Mutating a nanobody against the toxin CcdB

Target, toxin CcdB from Sulfitobacter: MSKYNLHPTQVEGEYLLDVQTDLLDVQSTRMMVPVLPQAAVPNAVRSLHPAFDMDGKMFVMATHLMGAVPKAALRPPIRNFAEHGDQITRALDFLFQGY

Starting nanobody, numbered sequentially like the target: EVQLVESGGGVVQPGGSLRLSCVASRISIPLRRIAWYRQTPGNQRDWLATITSDGATGYADSVKGRFTVSRDNAKNTVYLQMNSLRPEDTALYYCRDARAFYWGQGTLVTVSS

Modelled complex:
């Protein structure tokens, strides 16, 4: 299952979070949200930008920066954020609905 | 397609200053959230500083107090002012729009006596 996989990038401490359902895994891309160091997202909005502790460091889901990423460009995932699924879903709902 | 072009790198002595520039190849496409990164050979790129469209900023601990990111929206340009430069700041410097998947060529900064 690919949903909620956290993929590293070329940048130390930056990741891509897969937010796409596995039921729609037929395209060459996946819908991804950047997960960035907390300092890299100034003016974070709590409902839109949930924060996560990873190994003692704080990261935020930059939900407003969501985009499609080619599967061929993804590095292997390092963990899966399914345990945060409710938090992630609420942030996506906030992005599209405003509540 | 918009490319970002980094410039302003060069050779400077320790304690010196440089200002890097980040411009879009097309003036009609406004810069949004821009971040600065650097890379040394054999290492991953490190995030340094971010500036949002409305001017909010954030810095990595390694450069806080020495580097300042700023923007001039009329010129569609973002700057990185680097003060109190150290030999460990020697690197290739990049700017990137938050939605870009590609990197420019970067601008080389060398800090040596």
């Amino acid at each position: 299952m690919s949903k909620y996989n956290l993929h590293p990038t070329q940048v130390e401490g930056e990741y891509l979070l897969d937010v796409q359902t596995d039921l729609l895994d037929v395209q060459s891309t996946r819908m991804m949200v950047p997960v960035l160091p907390q300092a890299a997202v100034p003016n974070a909005v709590r409902s839109l930008h949930p924060a996560f502790d990873m190994d003692g460091k704080m990261f935020v889901m930059a939900t407003h920066l969501m985009g499609a990423v080619p599967k061929a460009a993804l590095r292997p995932p390092i963990r899966n954020f399914a345990e945060h699924g409710d938090q992630i879903t609420r942030a996506l709902d906030f992005l599209f609905q405003g509540y | 397609e918009v490319q970002l072009v980094e410039s302003g790198g060069g050779v400077v002595q320790p304690g010196g200053s440089l200002r890097l520039s980040c411009v879009a190849s097309r003036i009609s496409i406004p810069l949004r959230r821009i971040a600065w990164y650097r890379q040394t050979p054999g290492n991953q790129r490190d995030w340094l500083a971010t500036i949002t469209s409305d001017g909010a900023t954030g810095y990595a601990d390694s450069v806080k107090g020495r580097f300042t990111v700023s923007r001039d929206n009329a010129k569609n340009t973002v700057y990185l002012q680097m003060n109190s430069l150290r030999p460990e700041d020697t690197a290739l410097y990049y700017c990137r729009d938050a939605r870009a998947f590609y990197w420019g060529q970067g601008t080389l900064v060398t800090v040596s006596s």

All structures and binding changes here were predicted by computation, not observed in an experiment.

Round 1. The starting design, as the first template, received R33Y, G58V and R96F. In CDR1, Arg33 had hydrogen-bonded to the backbone of target Ala40 and packed against target Leu65. Gly58 in CDR2 had grazed target Ala39 and Pro42, and Arg96 in CDR3 had formed a salt bridge with target Glu14. Due to these mutations, the predicted interaction was severely undermined. No reliable pose emerged. Phenylalanine cannot pair with a carboxylate, so losing the salt bridge was one plausible cause.

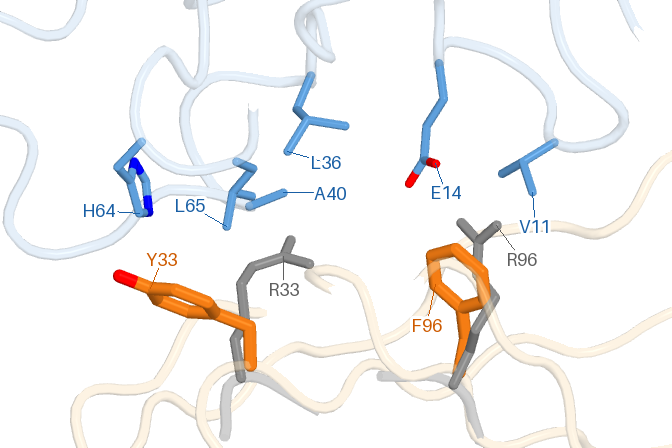
R33Y and R96F, laid onto the template's pose near target Glu14, Ala40 and Leu65, with old side chains gray, new ones orange and target residues blue. Only one of the repeated predictions is pictured each time, with dashes for its possible hydrogen bonds; the description keeps to bonds found in a majority of the models.

Round 2. The mutations were L31G in CDR1, A56F in CDR2 and A98G in CDR3. Leu31 had made no lasting contact, Ala56 had rested on target Pro42, and Ala98 on target Leu65. Probably, the three left the binder holding the target more tightly, and this variant became the template. Phe56 covered both Pro42 and Asn43, while binder Thr52 packed on Asn43 and binder Asp54 hydrogen-bonded to it. Gly98 only brushed Leu65, and Gly31 stayed clear. Aromatic rings stack well on proline, which may have helped, though A56F was not tested alone.

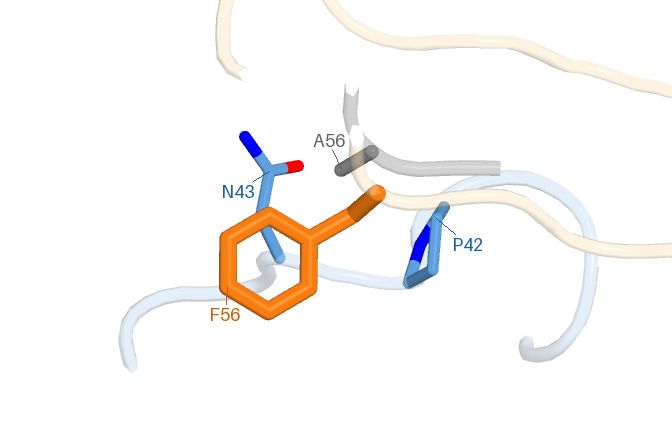
A56F beside target Pro42 and Asn43.

Round 3. R33K was combined with T52S and Y59W in CDR2. Arg33 had bonded to the target's Ala40 backbone, Thr52 had packed on its Pro42 and Asn43, and Tyr59 had skimmed its Ala39. The predicted interface was far worse than the template's. The binder could not be placed with confidence. Serine lacks threonine's methyl group and may have covered the proline less well, but either other mutation could have been responsible.

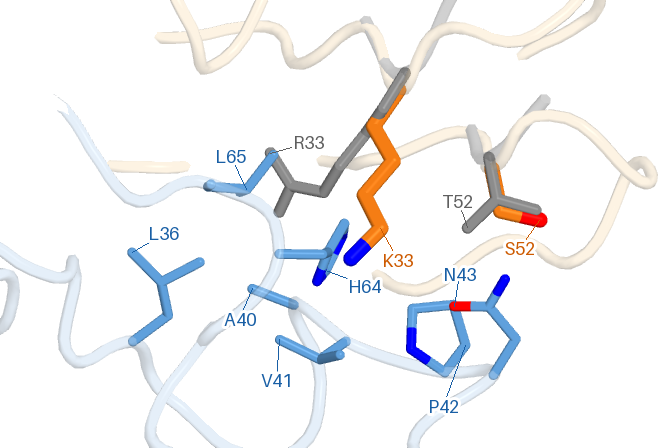
R33K and T52S, laid onto the template's pose near target Ala40, Pro42 and Asn43.

Round 4. G58W, Y59D and G98S altered three marginal contacts: Gly58 with target Ala39 and Pro42, Tyr59 with Ala39, and Gly98 with target Leu65. The change seemed to hurt predicted binding badly. No dependable pose was found. A glycine that scarcely touches the target may still leave little room, so tryptophan at 58 could have crowded the surface.

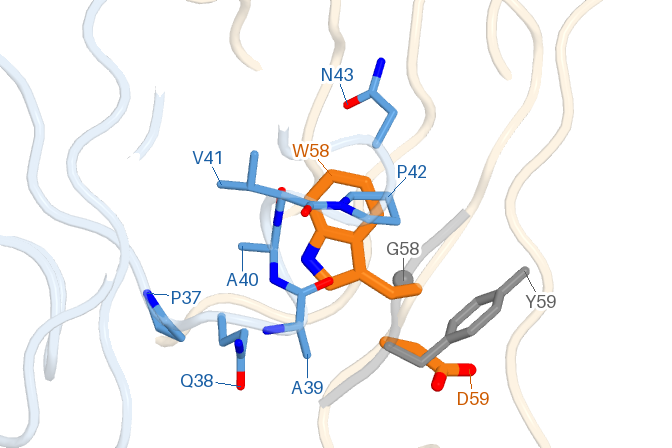
G58W and Y59D, laid onto the template's pose near target Ala39 and Pro42.

Round 5. R33V removed the side chain bonded to the target's Ala40 backbone, and R99A shortened a CDR3 residue that had just reached target Leu65. With both made, recognition was predicted to improve, and the pair entered the template. Val33 and Ala99 each packed against Leu65. In CDR2, Thr50 gained packing on target Pro42, while Thr52 and Asp54 lost their contacts with target Asn43. Compact nonpolar groups apparently suited the leucine better than two long, charged arginines, and Arg33's hydrogen bond was dispensable.

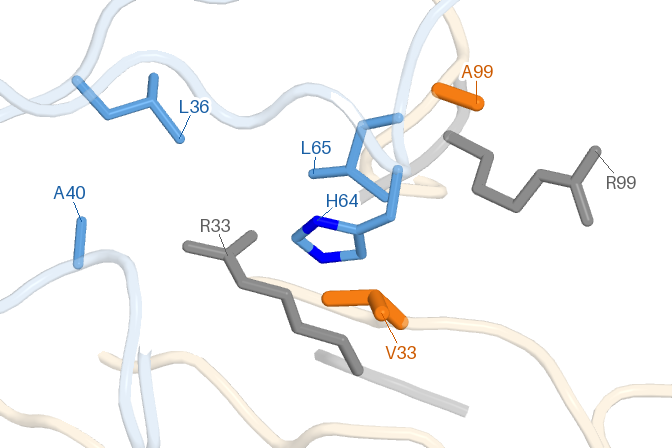
R33V and R99A near target Ala40, His64 and Leu65.

Round 6. S53P in CDR2 and A100T in CDR3 replaced residues with no persistent target contact. Under these mutations, the predicted interaction was essentially undisturbed, and the template was kept. Neither new residue engaged the target, which fitted the neutral result, although binder Ala99 lost its packing on target Leu65.

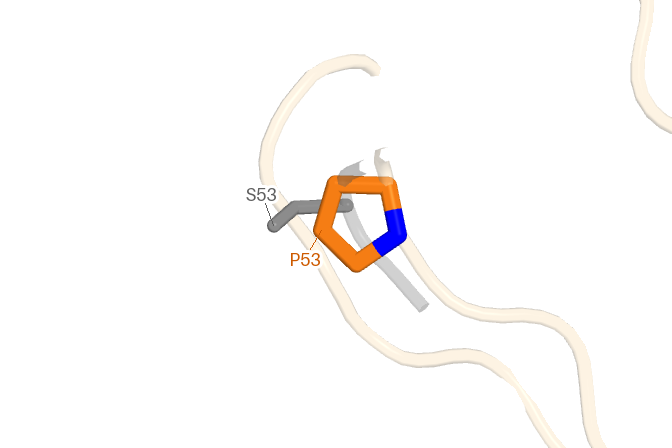
S53P, with no target residue near enough to be drawn.

Round 7. The mutations were V33T, T57Q and F101V. Val33 had packed on target Leu65, Thr57 in CDR2 had grazed target Pro42, and Phe101 in CDR3 had lain against Val69 on a target strand. They probably left the binder attached far less tightly. Thr33 and Val101 held no steady contacts, and Gln57 still only grazed Pro42. Binder Thr50 left Pro42, while binder Gln44 gained target Gln10 and Val11, and Thr52 regained target Asn43. Those gains apparently could not offset the lost nonpolar packing.

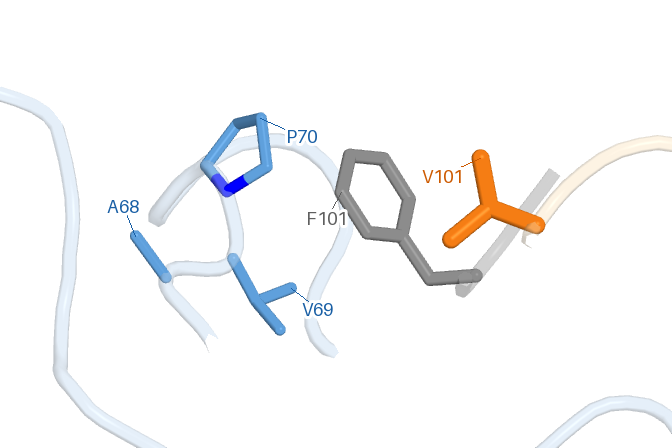
F101V near target Ala68, Val69 and Pro70.

Round 8. T50S, T52S and G98R came together. Both threonines had packed on target Pro42, Thr50 also bonding to the target's Ala40 backbone, and Gly98 had lightly touched target Pro34 and Leu65. The computed interface was much poorer than the template's. No trustworthy pose remained. Removing two methyl groups from the proline, or putting a large charged residue beside the leucine, could each have explained it.

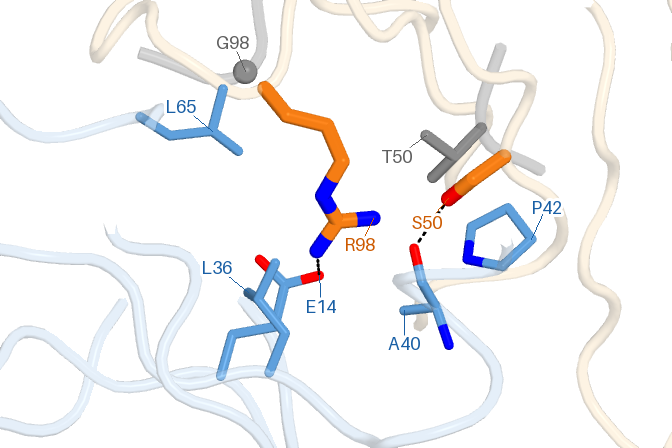
G98R and T50S near target Ala40, Pro42 and Leu65.

Round 9. V33T returned with Y59R and F101L. The old residues had, respectively, packed on target Leu65, brushed target Ala39 and packed on target Val69. The change seemed to do great harm to predicted binding. Thr33 again lost Leu65, as did binder Ala99. Arg59 barely met Ala39, Leu101 only skimmed target Ala68 and Val69, and binder Gln44 gained target Gln10. Threonine is shaped like valine but swaps a methyl for a hydroxyl, probably a poor trade against leucine.

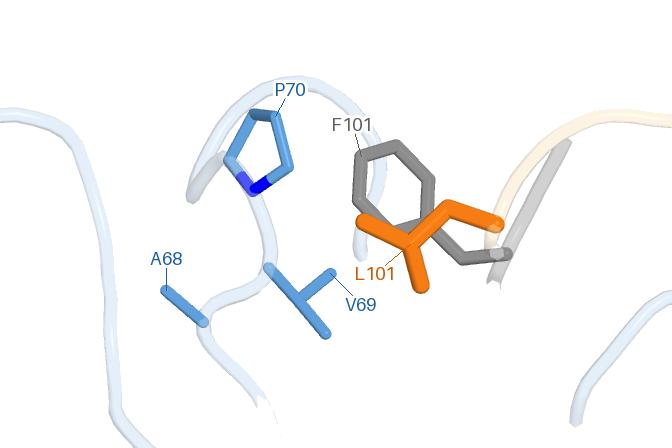
F101L near target Ala68, Val69 and Pro70.

Round 10. T57M, G98E and F101I replaced residues that had grazed target Pro42, grazed target Pro34 and Leu65, and packed on target Val69, in that order. With these made, recognition was expected to deteriorate sharply. There was no credible pose from which to assign blame, though a carboxylate at 98 would plausibly have been costly among nonpolar neighbours.

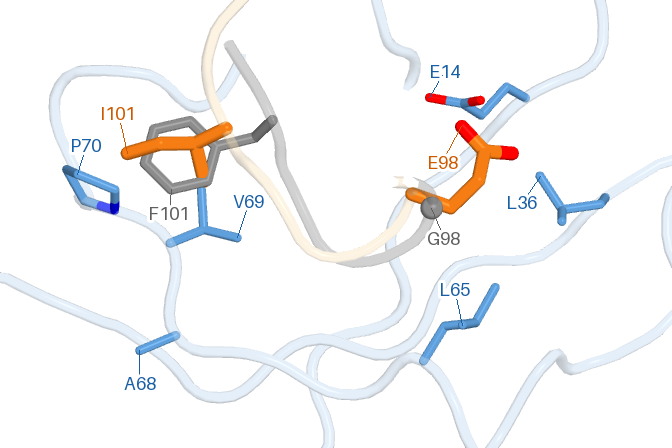
G98E and F101I, laid onto the template's pose near target Leu65 and Val69.

Round 11. V33T was joined by G58I and R96M. Val33 had packed on target Leu65, Gly58 had lain near target Ala39 and Pro42, and Arg96 had paired with target Glu14. Owing to these mutations, the modelled interaction was greatly weakened. The pose became uncertain. As in round 1, position 58 had grown and position 96 had lost its charge, so crowding and a missing salt bridge could not be told apart.

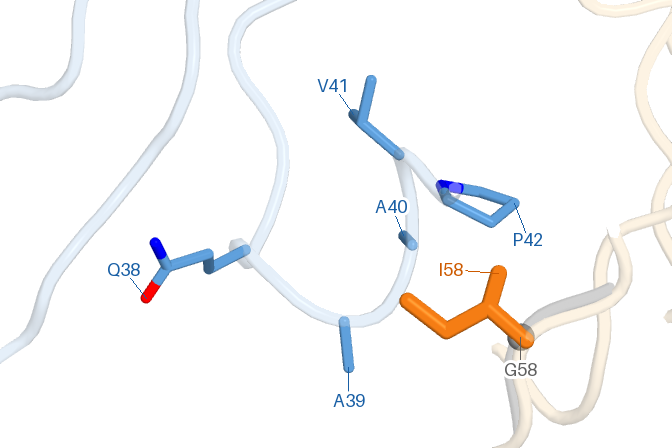
G58I, laid onto the template's pose near target Ala39, Ala40 and Pro42.

Round 12. The mutations were F56H, G58A and F101Y. Phe56 had covered target Pro42 and Asn43, Gly58 had skimmed target Ala39 and Pro42, and Phe101 had packed on target Val69. The binder probably held the target much less tightly as a result. Yet His56 kept both contacts, Ala58 packed on Pro42, and Tyr101 reached Val69 and Pro70. In the framework, Tyr37 gained packing and a hydrogen bond with target Glu14, but Arg45 lost its packing on target Val11 and its backbone bond to target Glu12. Loosening that framework grip may have outweighed the added contacts.

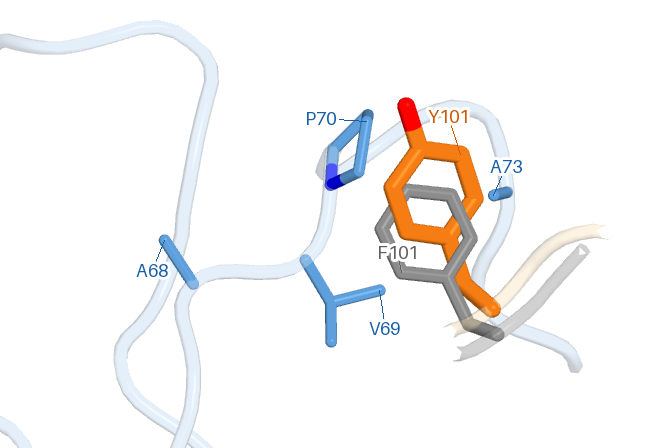
F101Y near target Val69, Pro70 and Ala73.

Round 13. S53P and A100T, at positions without steady contacts, were combined with F101I, where the ring had rested on target Val69. The predicted interface was better than the template's, and all three were carried forward. Ile101 packed on Val69, while Pro53 and Thr100 stayed clear of the target. That pair had been neutral in round 6, so the gain pointed to F101I, and its partners in round 10 became the likelier culprits there. Isoleucine perhaps fitted this strand more snugly than phenylalanine, while the valine and leucine variants had failed to pack on it.

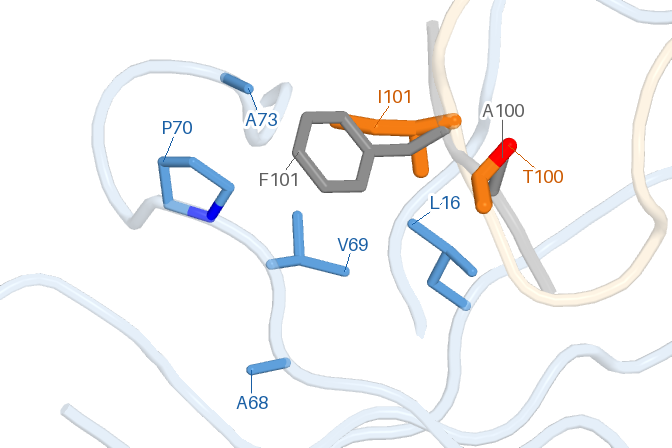
F101I and A100T near target Leu16, Val69 and Pro70.

Round 14. V33I, T57V and Y59W altered one residue packed on target Leu65 and two that had grazed target Pro42 and Ala39, respectively. The change seemed to hurt predicted binding greatly. Ile33 reached target His64 as well as Leu65, and the other two contacts stayed marginal. However, binder Thr50 left Pro42, and framework Trp103 lost its hydrogen bond to target Gln10. Added bulk may have shifted the binder, costing contacts some distance away.

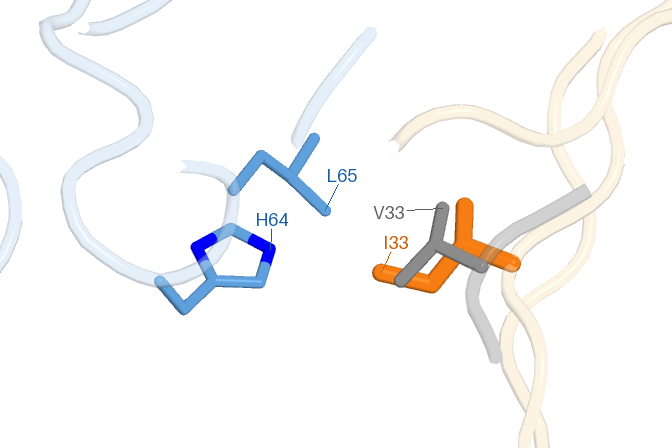
V33I beside target His64 and Leu65.

Round 15. A99R and I101F restored two starting residues, replacing an alanine packed on target Leu65 and an isoleucine packed on target Val69. With both made, recognition was predicted to deteriorate. Arg99 still packed on Leu65, but Phe101 lay against target Leu16 instead of Val69. The result agreed with rounds 5 and 13 in suggesting that smaller aliphatic groups suited this patch.

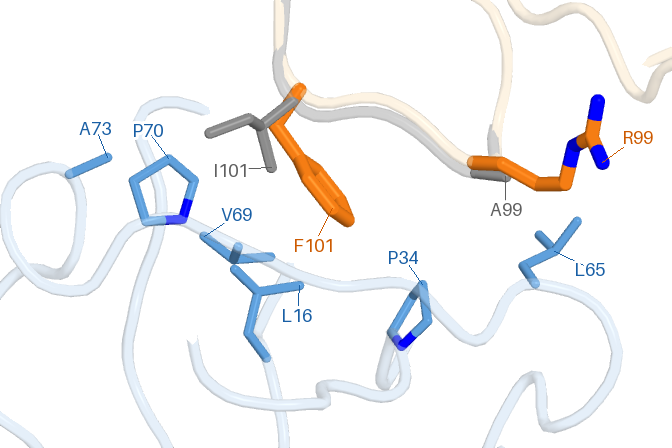
I101F and A99R near target Leu16, Leu65 and Val69.

Round 16. T52K and Y59W changed a threonine packed on target Pro42 and a tyrosine at the edge of target Ala39. Due to this pair, the predicted interaction was heavily undermined. No convincing pose was obtained. Lysine may have been too long and charged for the proline contact, but Y59W had also appeared in two earlier losing variants.

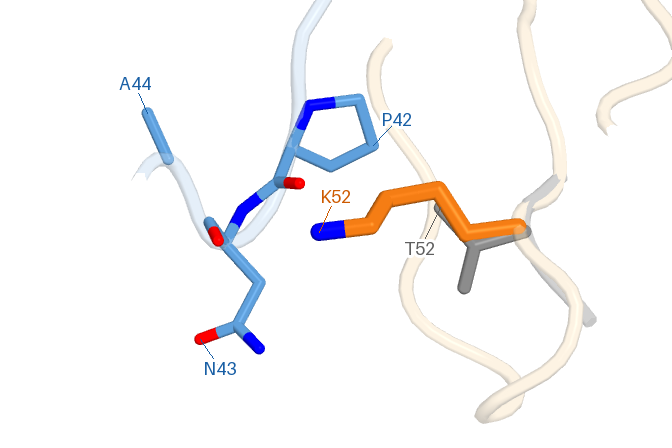
T52K, laid onto the template's pose near target Pro42 and Asn43.

Round 17. F56P and I101L replaced the ring on target Pro42 and Asn43 and the isoleucine on target Val69. Probably, they left the binder gripping the target far less tightly. Pro56 kept both contacts and binder Thr52 gained Asn43, but Leu101 hardly reached Val69. Binder Val33, Thr50 and Trp103 lost contacts with target Leu65, Pro42 and Gln10, respectively. Leucine's poor packing echoed round 9, suggesting that side-chain shape mattered, although proline could also have distorted CDR2.

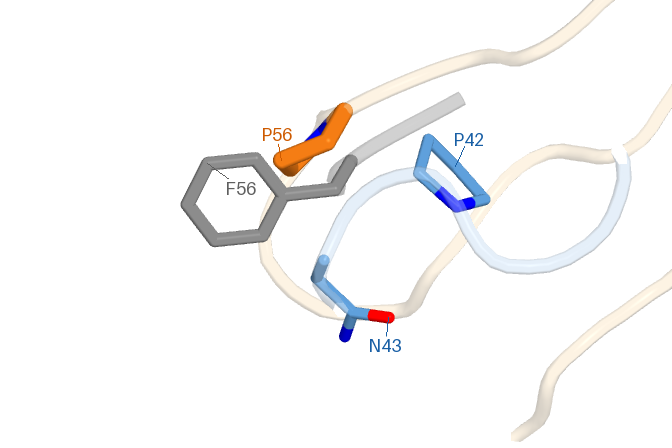
F56P beside target Pro42 and Asn43.

The best design was the template from round 13, carrying L31G, R33V, S53P, A56F, A98G, R99A, A100T and F101I. It had a confidently modelled interface and far better predicted binding than the start.

Its sequence: EVQLVESGGGVVQPGGSLRLSCVASRISIPGRVIAWYRQTPGNQRDWLATITPDGFTGYADSVKGRFTVSRDNAKNTVYLQMNSLRPEDTALYYCRDGATIYWGQGTLVTVSS

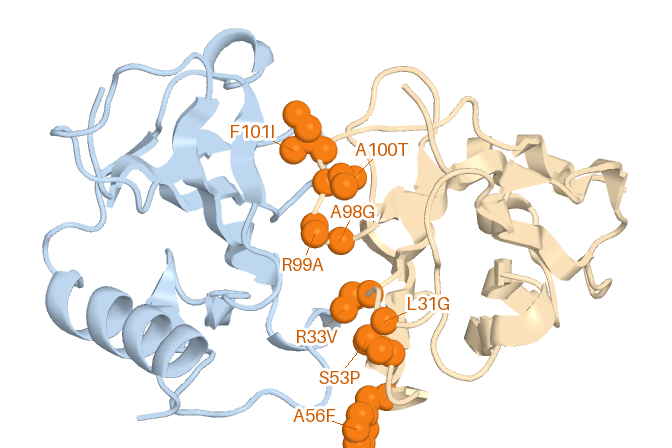
The final complex, with the target pale blue, the binder pale orange and side chains that differ from the start as orange spheres.

For this target, the predictions favored compact nonpolar side chains on the binder: Val33 and Ala99 against target Leu65, and Ile101 against target Val69. In CDR2, they favored Thr50, Thr52 and aromatic Phe56 around target Pro42, with Thr50 also bonding to the backbone of helical Ala40. Binder Arg96 supplied the positive partner for target Glu14. The framework, never mutated, carried much of the rest: Tyr37, Gln44, Arg45 and Trp103 held the target loop from Thr9 to Glu12 through packing and hydrogen bonds, and Trp47 covered target Ala39 and Ala40.

The predictions disfavored variants with threonine at binder position 33, an uncharged residue at 96, or valine, leucine or tyrosine at 101. They also disfavored those that enlarged Gly58 or Gly98 or replaced Thr50, Thr52, Phe56, Thr57 or Tyr59. These mutations all came in combinations, so each warning remained tentative. Overall, the predictions favored a close fit that preserved the framework contacts over extra bulk.